Sequence edits to a minibinder against a Vgr related protein

The target is a Vgr related protein from Pseudomonadota.

Target sequence: MRETDAPCPPGGERPLTAGECALVAEVFGGAVDPLPVRIRRRRWFPLQPTATVMAPMGHIHFAPGNPLYREDFSQAALPLQGLFVHEMVHVWQAQVRGRWWLPLMRHPFCRYAYAFRPGRPFTRYGIEQQAEIVRHAFMAKRGHPSPGAPPPELLQAILPFRQFPQFAPAQQAQ

Starting binder sequence: NKIKEMLEFAKEMAKEFEKEFGEEKYKAAEKFVKKKLKSFNGKLLDLYEKLTKKYKGDYIFFFFLFLFF

Predicted starting complex, target first:
Amino acid sequence: MRETDAPCPPGGERPLTAGECALVAEVFGGAVDPLPVRIRRRRWFPLQPTATVMAPMGHIHFAPGNPLYREDFSQAALPLQGLFVHEMVHVWQAQVRGRWWLPLMRHPFCRYAYAFRPGRPFTRYGIEQQAEIVRHAFMAKRGHPSPGAPPPELLQAILPFRQFPQFAPAQQAQ
Amino acid sequence: NKIKEMLEFAKEMAKEFEKEFGEEKYKAAEKFVKKKLKSFNGKLLDLYEKLTKKYKGDYIFFFFLFLFF
Repeated sequence: MRETDAPCPPGGERPLTAGECALVAEVFGGAVDPLPVRIRRRRWFPLQPTATVMAPMGHIHFAPGNPLYREDFSQAALPLQGLFVHEMVHVWQAQVRGRWWLPLMRHPFCRYAYAFRPGRPFTRYGIEQQAEIVRHAFMAKRGHPSPGAPPPELLQAILPFRQFPQFAPAQQAQ
Repeated sequence: NKIKEMLEFAKEMAKEFEKEFGEEKYKAAEKFVKKKLKSFNGKLLDLYEKLTKKYKGDYIFFFFLFLFF
């Protein structure tokens, strides 16, 4: 039995896969350290809803029965890759601000929707808005622009990540 | 049942926070969360104070952090 090929059991955890690390490098460049990151098939806190995904302290948490869990998000359907990218923004926020920053700073009125404003730096958008901006830019690069989102070149221009070439992960592994 | 699990988790997280940052920052975090509760809804601050008295625990602010998540 190959250890890295074994499914992560409910209740367990795993590091990012090689494909997931490549996706992180494509989106975040070197801004995120993928090595300490864990995908955990256990709730972060007891009342985490079964279908909710959270990355509050530098790791991504799925309830054990969450149907959105995948063994390798780099091979998942594009919307699930988008979900993974969104949660990795929260991992980035935790890595740059500290692992307690999100638990202390997040609140029930955090907005996901954003109004793009020329000249507003990325860091002036809200916690969830930042994650959505990055997800929208990623989805657009994959040929699936999000309805109502700004042109992807405008989003790319404000990202605080080193400009990453469009690696060919879809042409990958050849 | 789930409430007891939430309170035990809040207690564990509070211990972890205080171990990592010390008493001064713990008290600052508690003060910060109480301000957030008051700014959202004074009734949330009242509930916080009731629970803190009932469970005699300065860790109760972590319970409210999880409810906001």

All structures and binding effects described here are computed predictions rather than measurements.

The first variant, F66N, replaces binder Phe66, which lies in helix 4 against target Trp44 and Phe45. With this edit, the binder is predicted to end up weaker than the starting design, which remains the running best. Asn66 reaches the same residues, but a small polar amide is probably a poor partner for aromatic rings.

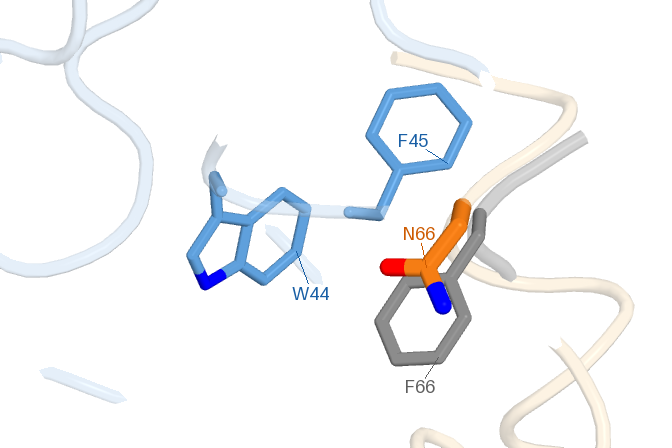
F66N beside target Trp44 and Phe45, with the old side chain in gray, the new one in orange and target residues in blue. Dashes in these pictures mark polar contacts in a single prediction; only those that persist from model to model count as bonds in the text.

E16R alters Glu16 in helix 1, which forms a salt bridge with target Arg99 and rests on Trp100. The edit is of interest because it impairs predicted binding, and it is not kept. Arg16 makes no stable target contact, likely because the charge reversal turns attraction to Arg99 into repulsion.

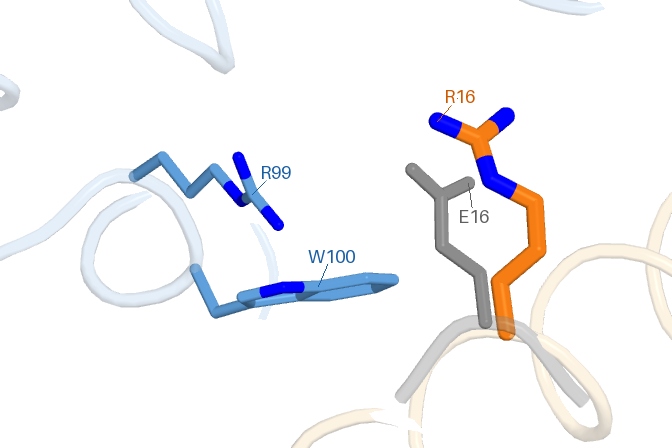
E16R with target Arg99 and Trp100.

F68M changes Phe68 in helix 4, which touches target Pro108 and hydrogen-bonds through its backbone to Arg106. Against the running best, the predicted advantage goes to the variant, which takes its place. Met68 keeps the Pro108 contact but loses the hydrogen bond, so the contacts do not explain the gain. A flexible chain may simply fit better than a ring.

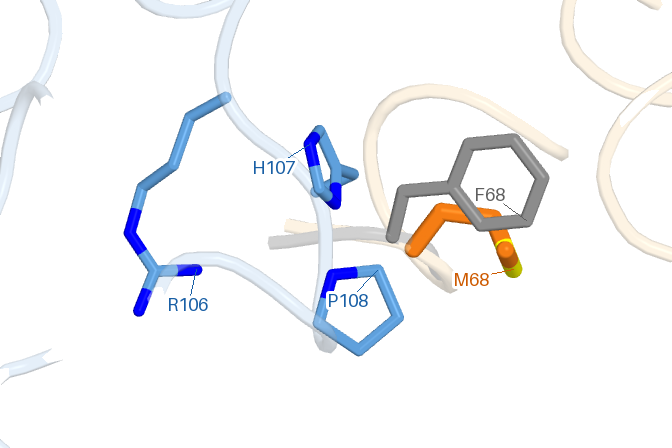
F68M with target Arg106, His107 and Pro108.

In K36F+N41S+L51F+M68F, Lys36 of helix 2 starts out hydrogen-bonded to the backbone of target Leu104 and Arg106. Met68 touches target Pro108, while Asn41 and Leu51 make no stable contact. Swapping in these edits gives a weaker predicted binder, which is set aside. Phe36 leans on target His107 but cannot donate hydrogen bonds, and Phe68 still touches Pro108. Both the lost bonds and the reversal of F68M could contribute.

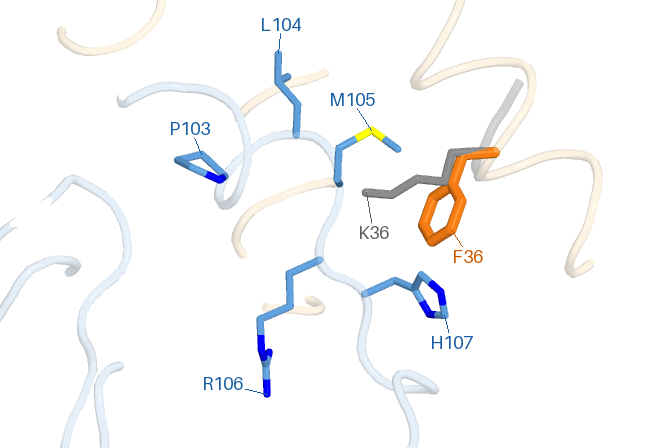
K36F with target residues Pro103 to His107.

L65F enlarges Leu65, which sits in helix 4 against target Leu104. The edit merits attention because it severely impairs predicted binding, and it is dropped. Phe65 still meets Leu104, while binder Glu16 loses its packing against target Trp100. The ring may be too bulky here, disturbing the fit elsewhere.

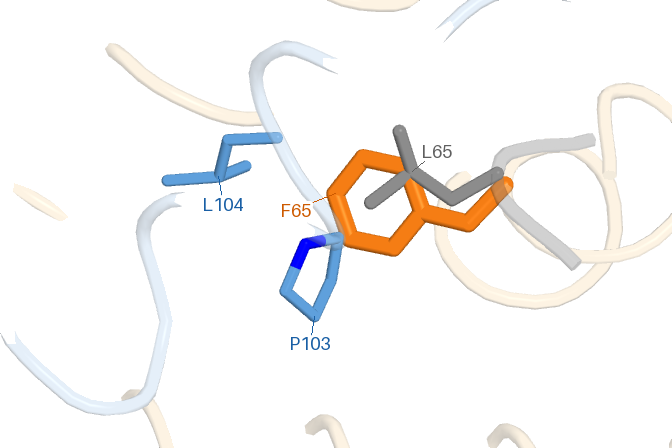
L65F with target Pro103 and Leu104.

K36R revisits the lysine that bonds to the backbone of target Leu104 and Arg106. The predicted comparison with the running best is roughly a tie, so Lys36 stays. Arg36 bonds to the backbone of Leu104 and Met105 instead, suggesting that either long, basic side chain can serve these carbonyl groups.

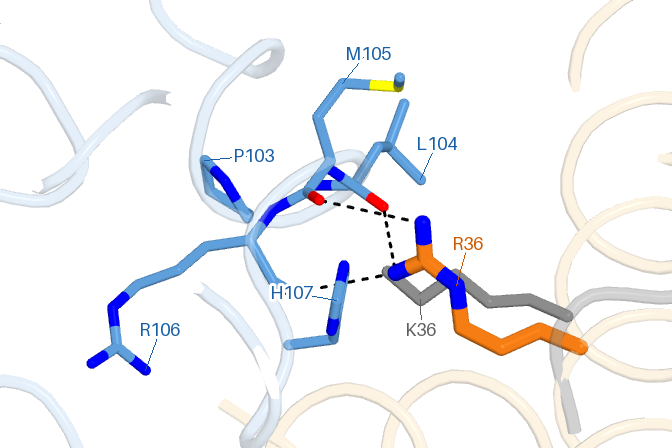
K36R with target residues Pro103 to His107.

E5K reverses the charge of Glu5, which lies in helix 1 against target Pro46. With it, the binder is expected to bind much like the running best, which is retained. Lys5 also touches Pro46, so the contact probably relies on the hydrocarbon stem that both side chains share.

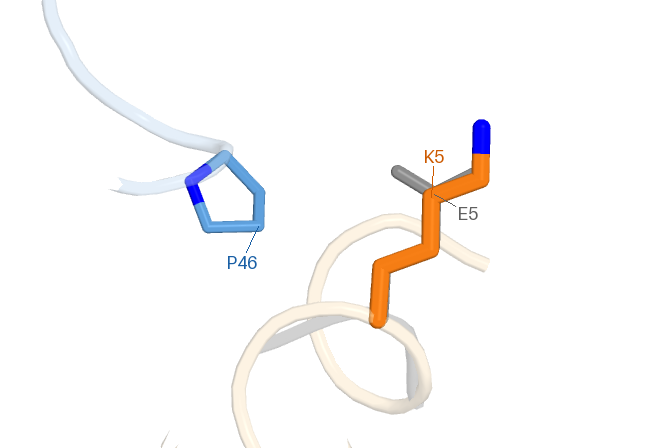
E5K with target Pro46.

M68L replaces the methionine resting on target Pro108. The edit is informative because it hardly moves predicted binding, and Met68 is kept. Leu68 makes the same contact, consistent with the proline accepting either aliphatic side chain.

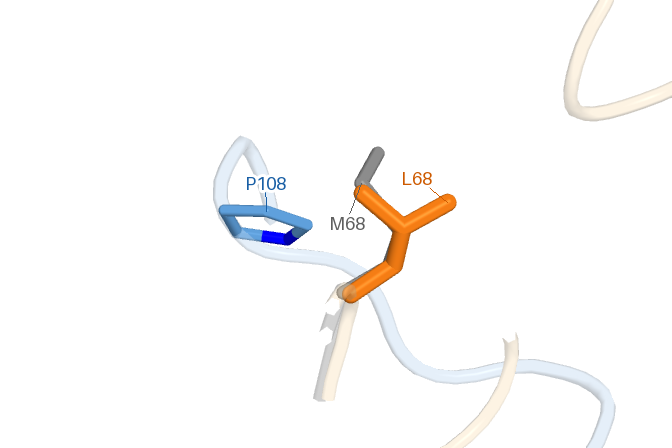
M68L with target Pro108.

F66L returns to the phenylalanine beside target Trp44 and Phe45. In predicted binding, the variant has the advantage and becomes the running best. Leu66 keeps both contacts, and binder Met13 now reaches Trp44. That extra contact also appeared with Asn66, so the likelier distinction is that leucine is smaller than phenylalanine yet still hydrophobic.

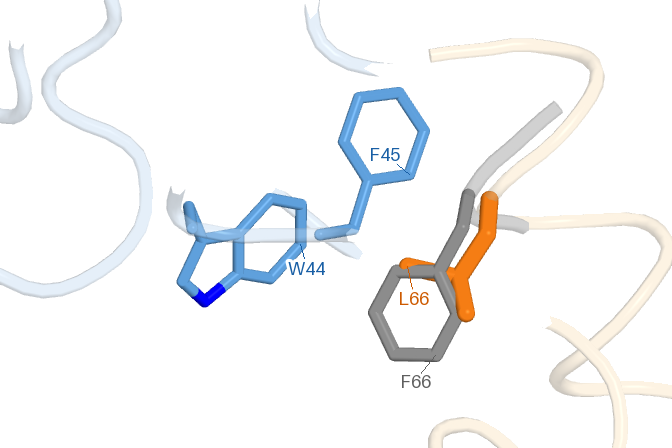
F66L with target Trp44 and Phe45.

K2A+E5S+E16R+F69M alters Lys2, Glu5 and Glu16 of helix 1, which respectively touch target Leu47, touch Pro46 and pair with Arg99. It also replaces the terminal Phe69, which nestles among target Trp44, Met54, Pro56, Leu102, Pro103 and Arg106 and bonds to Arg106 through its backbone. With these edits, the binder ends up far weaker in prediction and is discarded. No reliable binding mode emerges, so new contacts cannot be assigned. E16R was unfavorable alone, and losing the Phe69 ring may add to the cost.

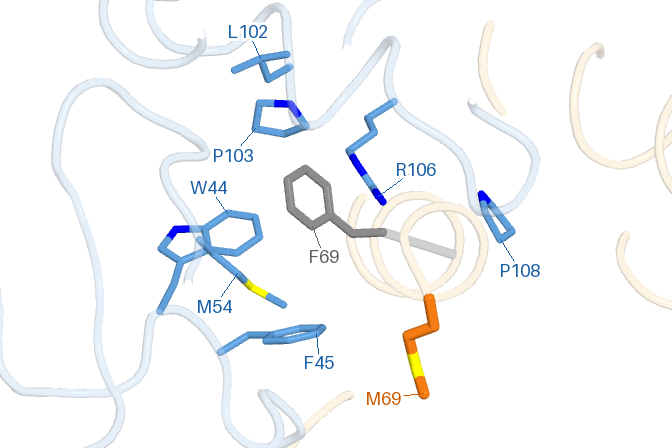
F69M, overlaid on the earlier design's pose, with target residues including Trp44, Met54, Leu102 and Pro103.

F21N+E30R+K36R+L66F changes Phe21, which lies in helix 1 against target Trp100, and Glu30, which has no stable contact. It also changes Lys36, beside target Leu104, Arg106 and His107, and Leu66, beside Trp44 and Phe45. The combination deserves a look because it improves predicted binding, and it becomes the running best. Asn21 only grazes Trp100, Arg30 stays clear of the target, and Phe66 keeps the leucine's partners. Arg36 bonds to the backbone of target Leu104 and Met105 and lies against Met105 and His107, while binder Phe17 takes over from Phe32 in touching Leu104. No single edit can be credited: K36R alone was neutral, and L66F undoes an earlier gain.

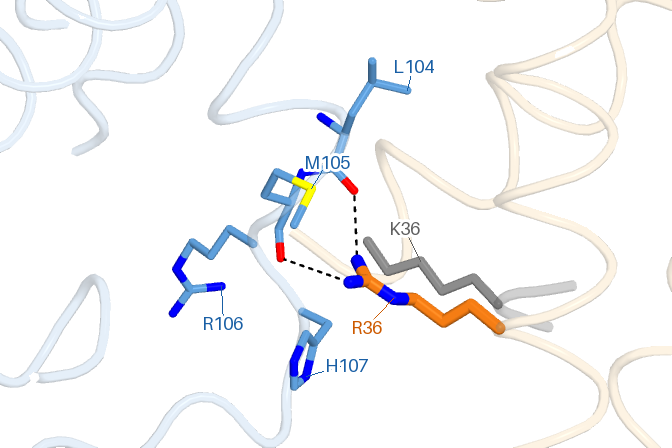
K36R with target Leu104, Met105, Arg106 and His107.

R36Y replaces the arginine now bonded to the backbone of target Leu104 and Met105. The predicted advantage lies heavily with the running best, which stands. Tyr36 keeps only the His107 contact, and binder Phe40 loses its own contact with that histidine. As with Phe36, a rigid ring seems unable to replace a flexible hydrogen-bond donor.

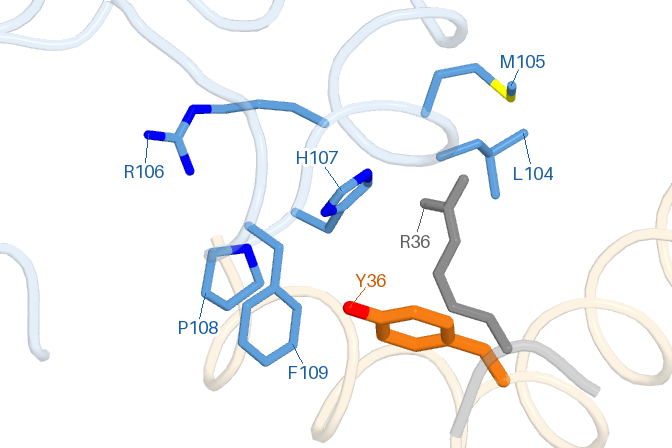
R36Y with target residues Leu104 to Phe109.

F9L shrinks Phe9, which spans target Trp44, Phe45 and Pro46 from helix 1. Swapping in leucine yields a stronger predicted binder and a new running best. Leu9 touches only Phe45, while binder Lys2 gains Pro46. The smaller residue may let the helix settle against this loop, although the contacts alone do not establish why.

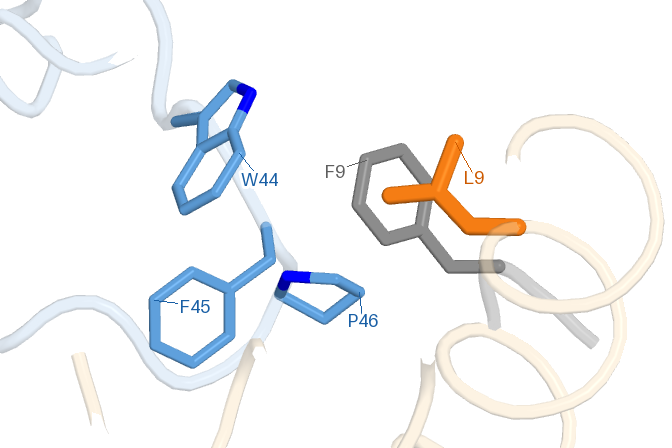
F9L with target Trp44, Phe45 and Pro46.

E16Y+E20Q+V33L+F69N replaces Glu16 and Glu20, which both pair with target Arg99 and touch Trp100. It also changes Val33, which brushes target Leu104, and Phe69, in its largely hydrophobic site. The set is notable because it sharply impairs predicted binding, and it is not kept. The variant cannot be placed on the target with confidence. Removing both acids and making residue 69 polar are plausible causes that cannot be separated.

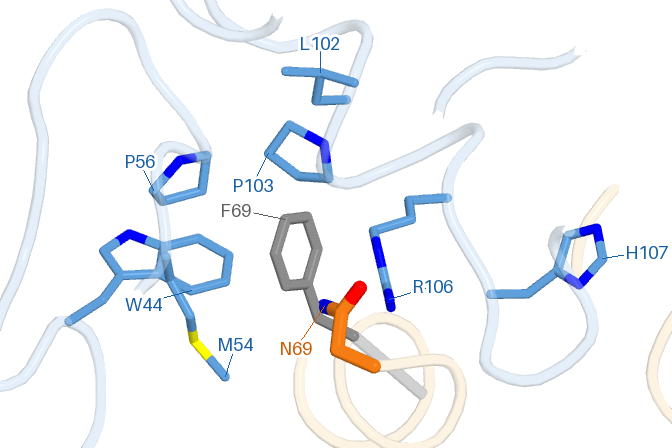
F69N, overlaid on the earlier design's pose, with target residues including Trp44, Met54, Pro56 and Leu102.

E5I+E20Q+N21W+R36M changes the residues that respectively touch target Pro46, pair with Arg99, graze Trp100 and bond to the backbone of Leu104 and Met105. The running best holds a large predicted advantage and is retained. The variant's binding mode is again uncertain. Gln20 lacks the charge for a salt bridge and the Met36 side chain cannot donate hydrogen bonds, which may together account for much of the loss.

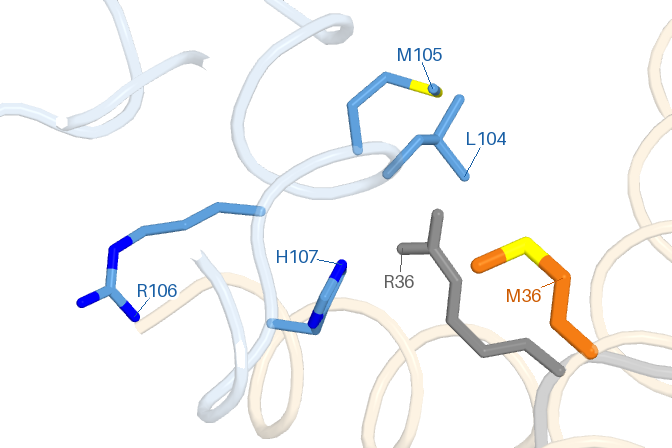
R36M, overlaid on the earlier design's pose, with target residues Leu104 to His107.

E20D+F32Y+F66L+F69M involves Glu20, bonded to target Arg99 and Trp100, and Phe32, against target Met105. It also involves Phe66 and Phe69, which share target Trp44. With these edits, the binder is predicted to be far weaker and is set aside. Asp20 keeps its polar bonds, Leu66 keeps its contacts, and Tyr32 only skims Leu104 and Met105. Met69 gains Phe45 but no longer packs against Leu102, Pro103 or Arg106. Since F66L helped earlier, poorer packing at positions 32 and 69 is a likelier cause.

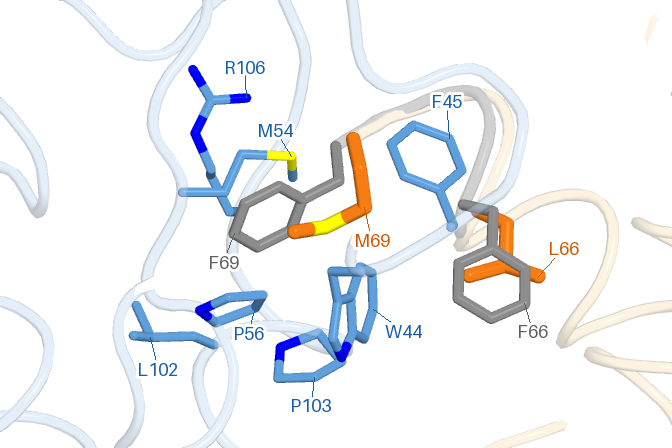
F69M and F66L with target residues including Trp44, Phe45, Met54 and Pro56.

M68L is tested on the current running best, where Met68 still touches target Pro108. The repeat is useful because it again leaves predicted binding about level, so Met68 stays. Leu68 preserves the contact, suggesting that this tolerance survives the intervening edits.

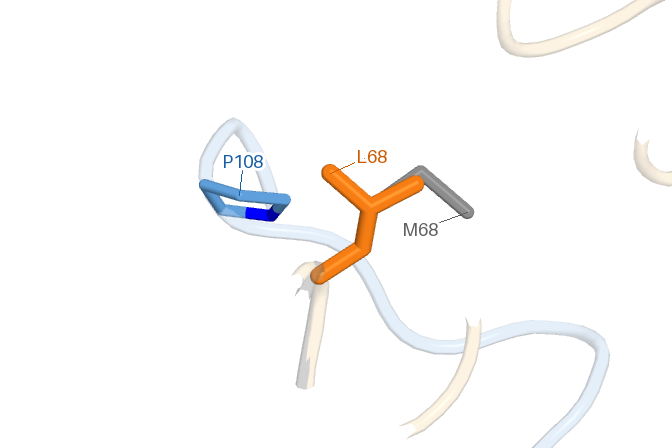
M68L with target Pro108.

M6F+K27E+K38E+F40Q changes Met6, which lies in helix 1 against target Phe45, Pro46 and Leu47, and Phe40, which lies in helix 2 against target His107 and Phe109. Neither Lys27 nor Lys38 has a stable contact. Predicted binding strongly favors the running best, which is retained. Phe6 keeps the methionine's partners, but binder Lys2 loses Pro46 and Leu47. Gln40 loses His107, and binder Arg36 loses its bond to Met105. Crowding at position 6, lost aromatic packing and the charge reversals could each contribute.

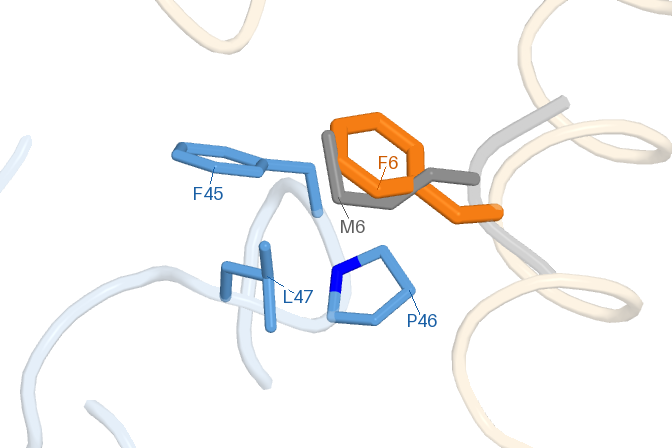
M6F with target Phe45, Pro46 and Leu47.

The best design overall carries F9L+F21N+E30R+K36R+F68M. It is predicted to bind far better than the starting design, with a confidently modelled interface.

Final binder sequence: NKIKEMLELAKEMAKEFEKENGEEKYKAARKFVKKRLKSFNGKLLDLYEKLTKKYKGDYIFFFFLFLMF

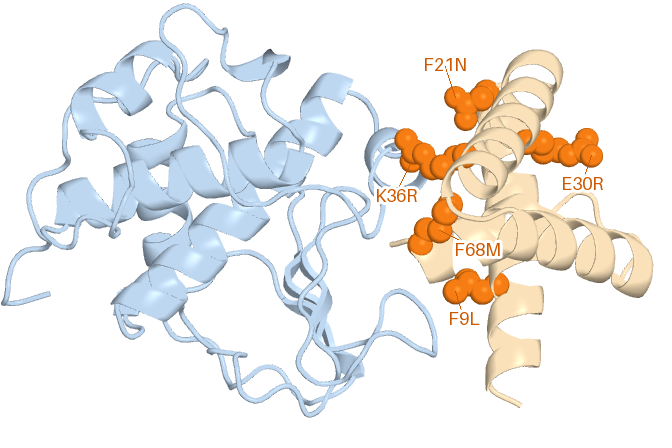
The final complex, with the target in pale blue, the binder in pale orange and side chains that differ from the start as orange spheres.

Against this target, the predictions favor well-fitted hydrophobic packing supported by specific polar contacts. The target loop from Trp44 to Leu47 is met by binder Met6, Leu9 and either Phe66 or Leu66, with leucine preferred over phenylalanine at position 9. Target Leu104 favors leucine at binder position 65, and Pro108 accepts methionine or leucine at position 68. Binder Phe69 appears central, bridging the target's Trp44, Met54 and Pro56 to the helix bearing Leu102 and Pro103, although it was only replaced alongside other edits. The same caveat applies to Phe32 and Phe40. Binder Met13, Phe17 and Phe62 cover target Trp100 but were not varied.

The predictions also favor acids at binder positions 16 and 20, facing target Arg99, and lysine or arginine at position 36, facing the backbone around target Leu104. They argue against a positive charge at position 16, an aromatic ring at 36 or 65, and a small polar residue at 66.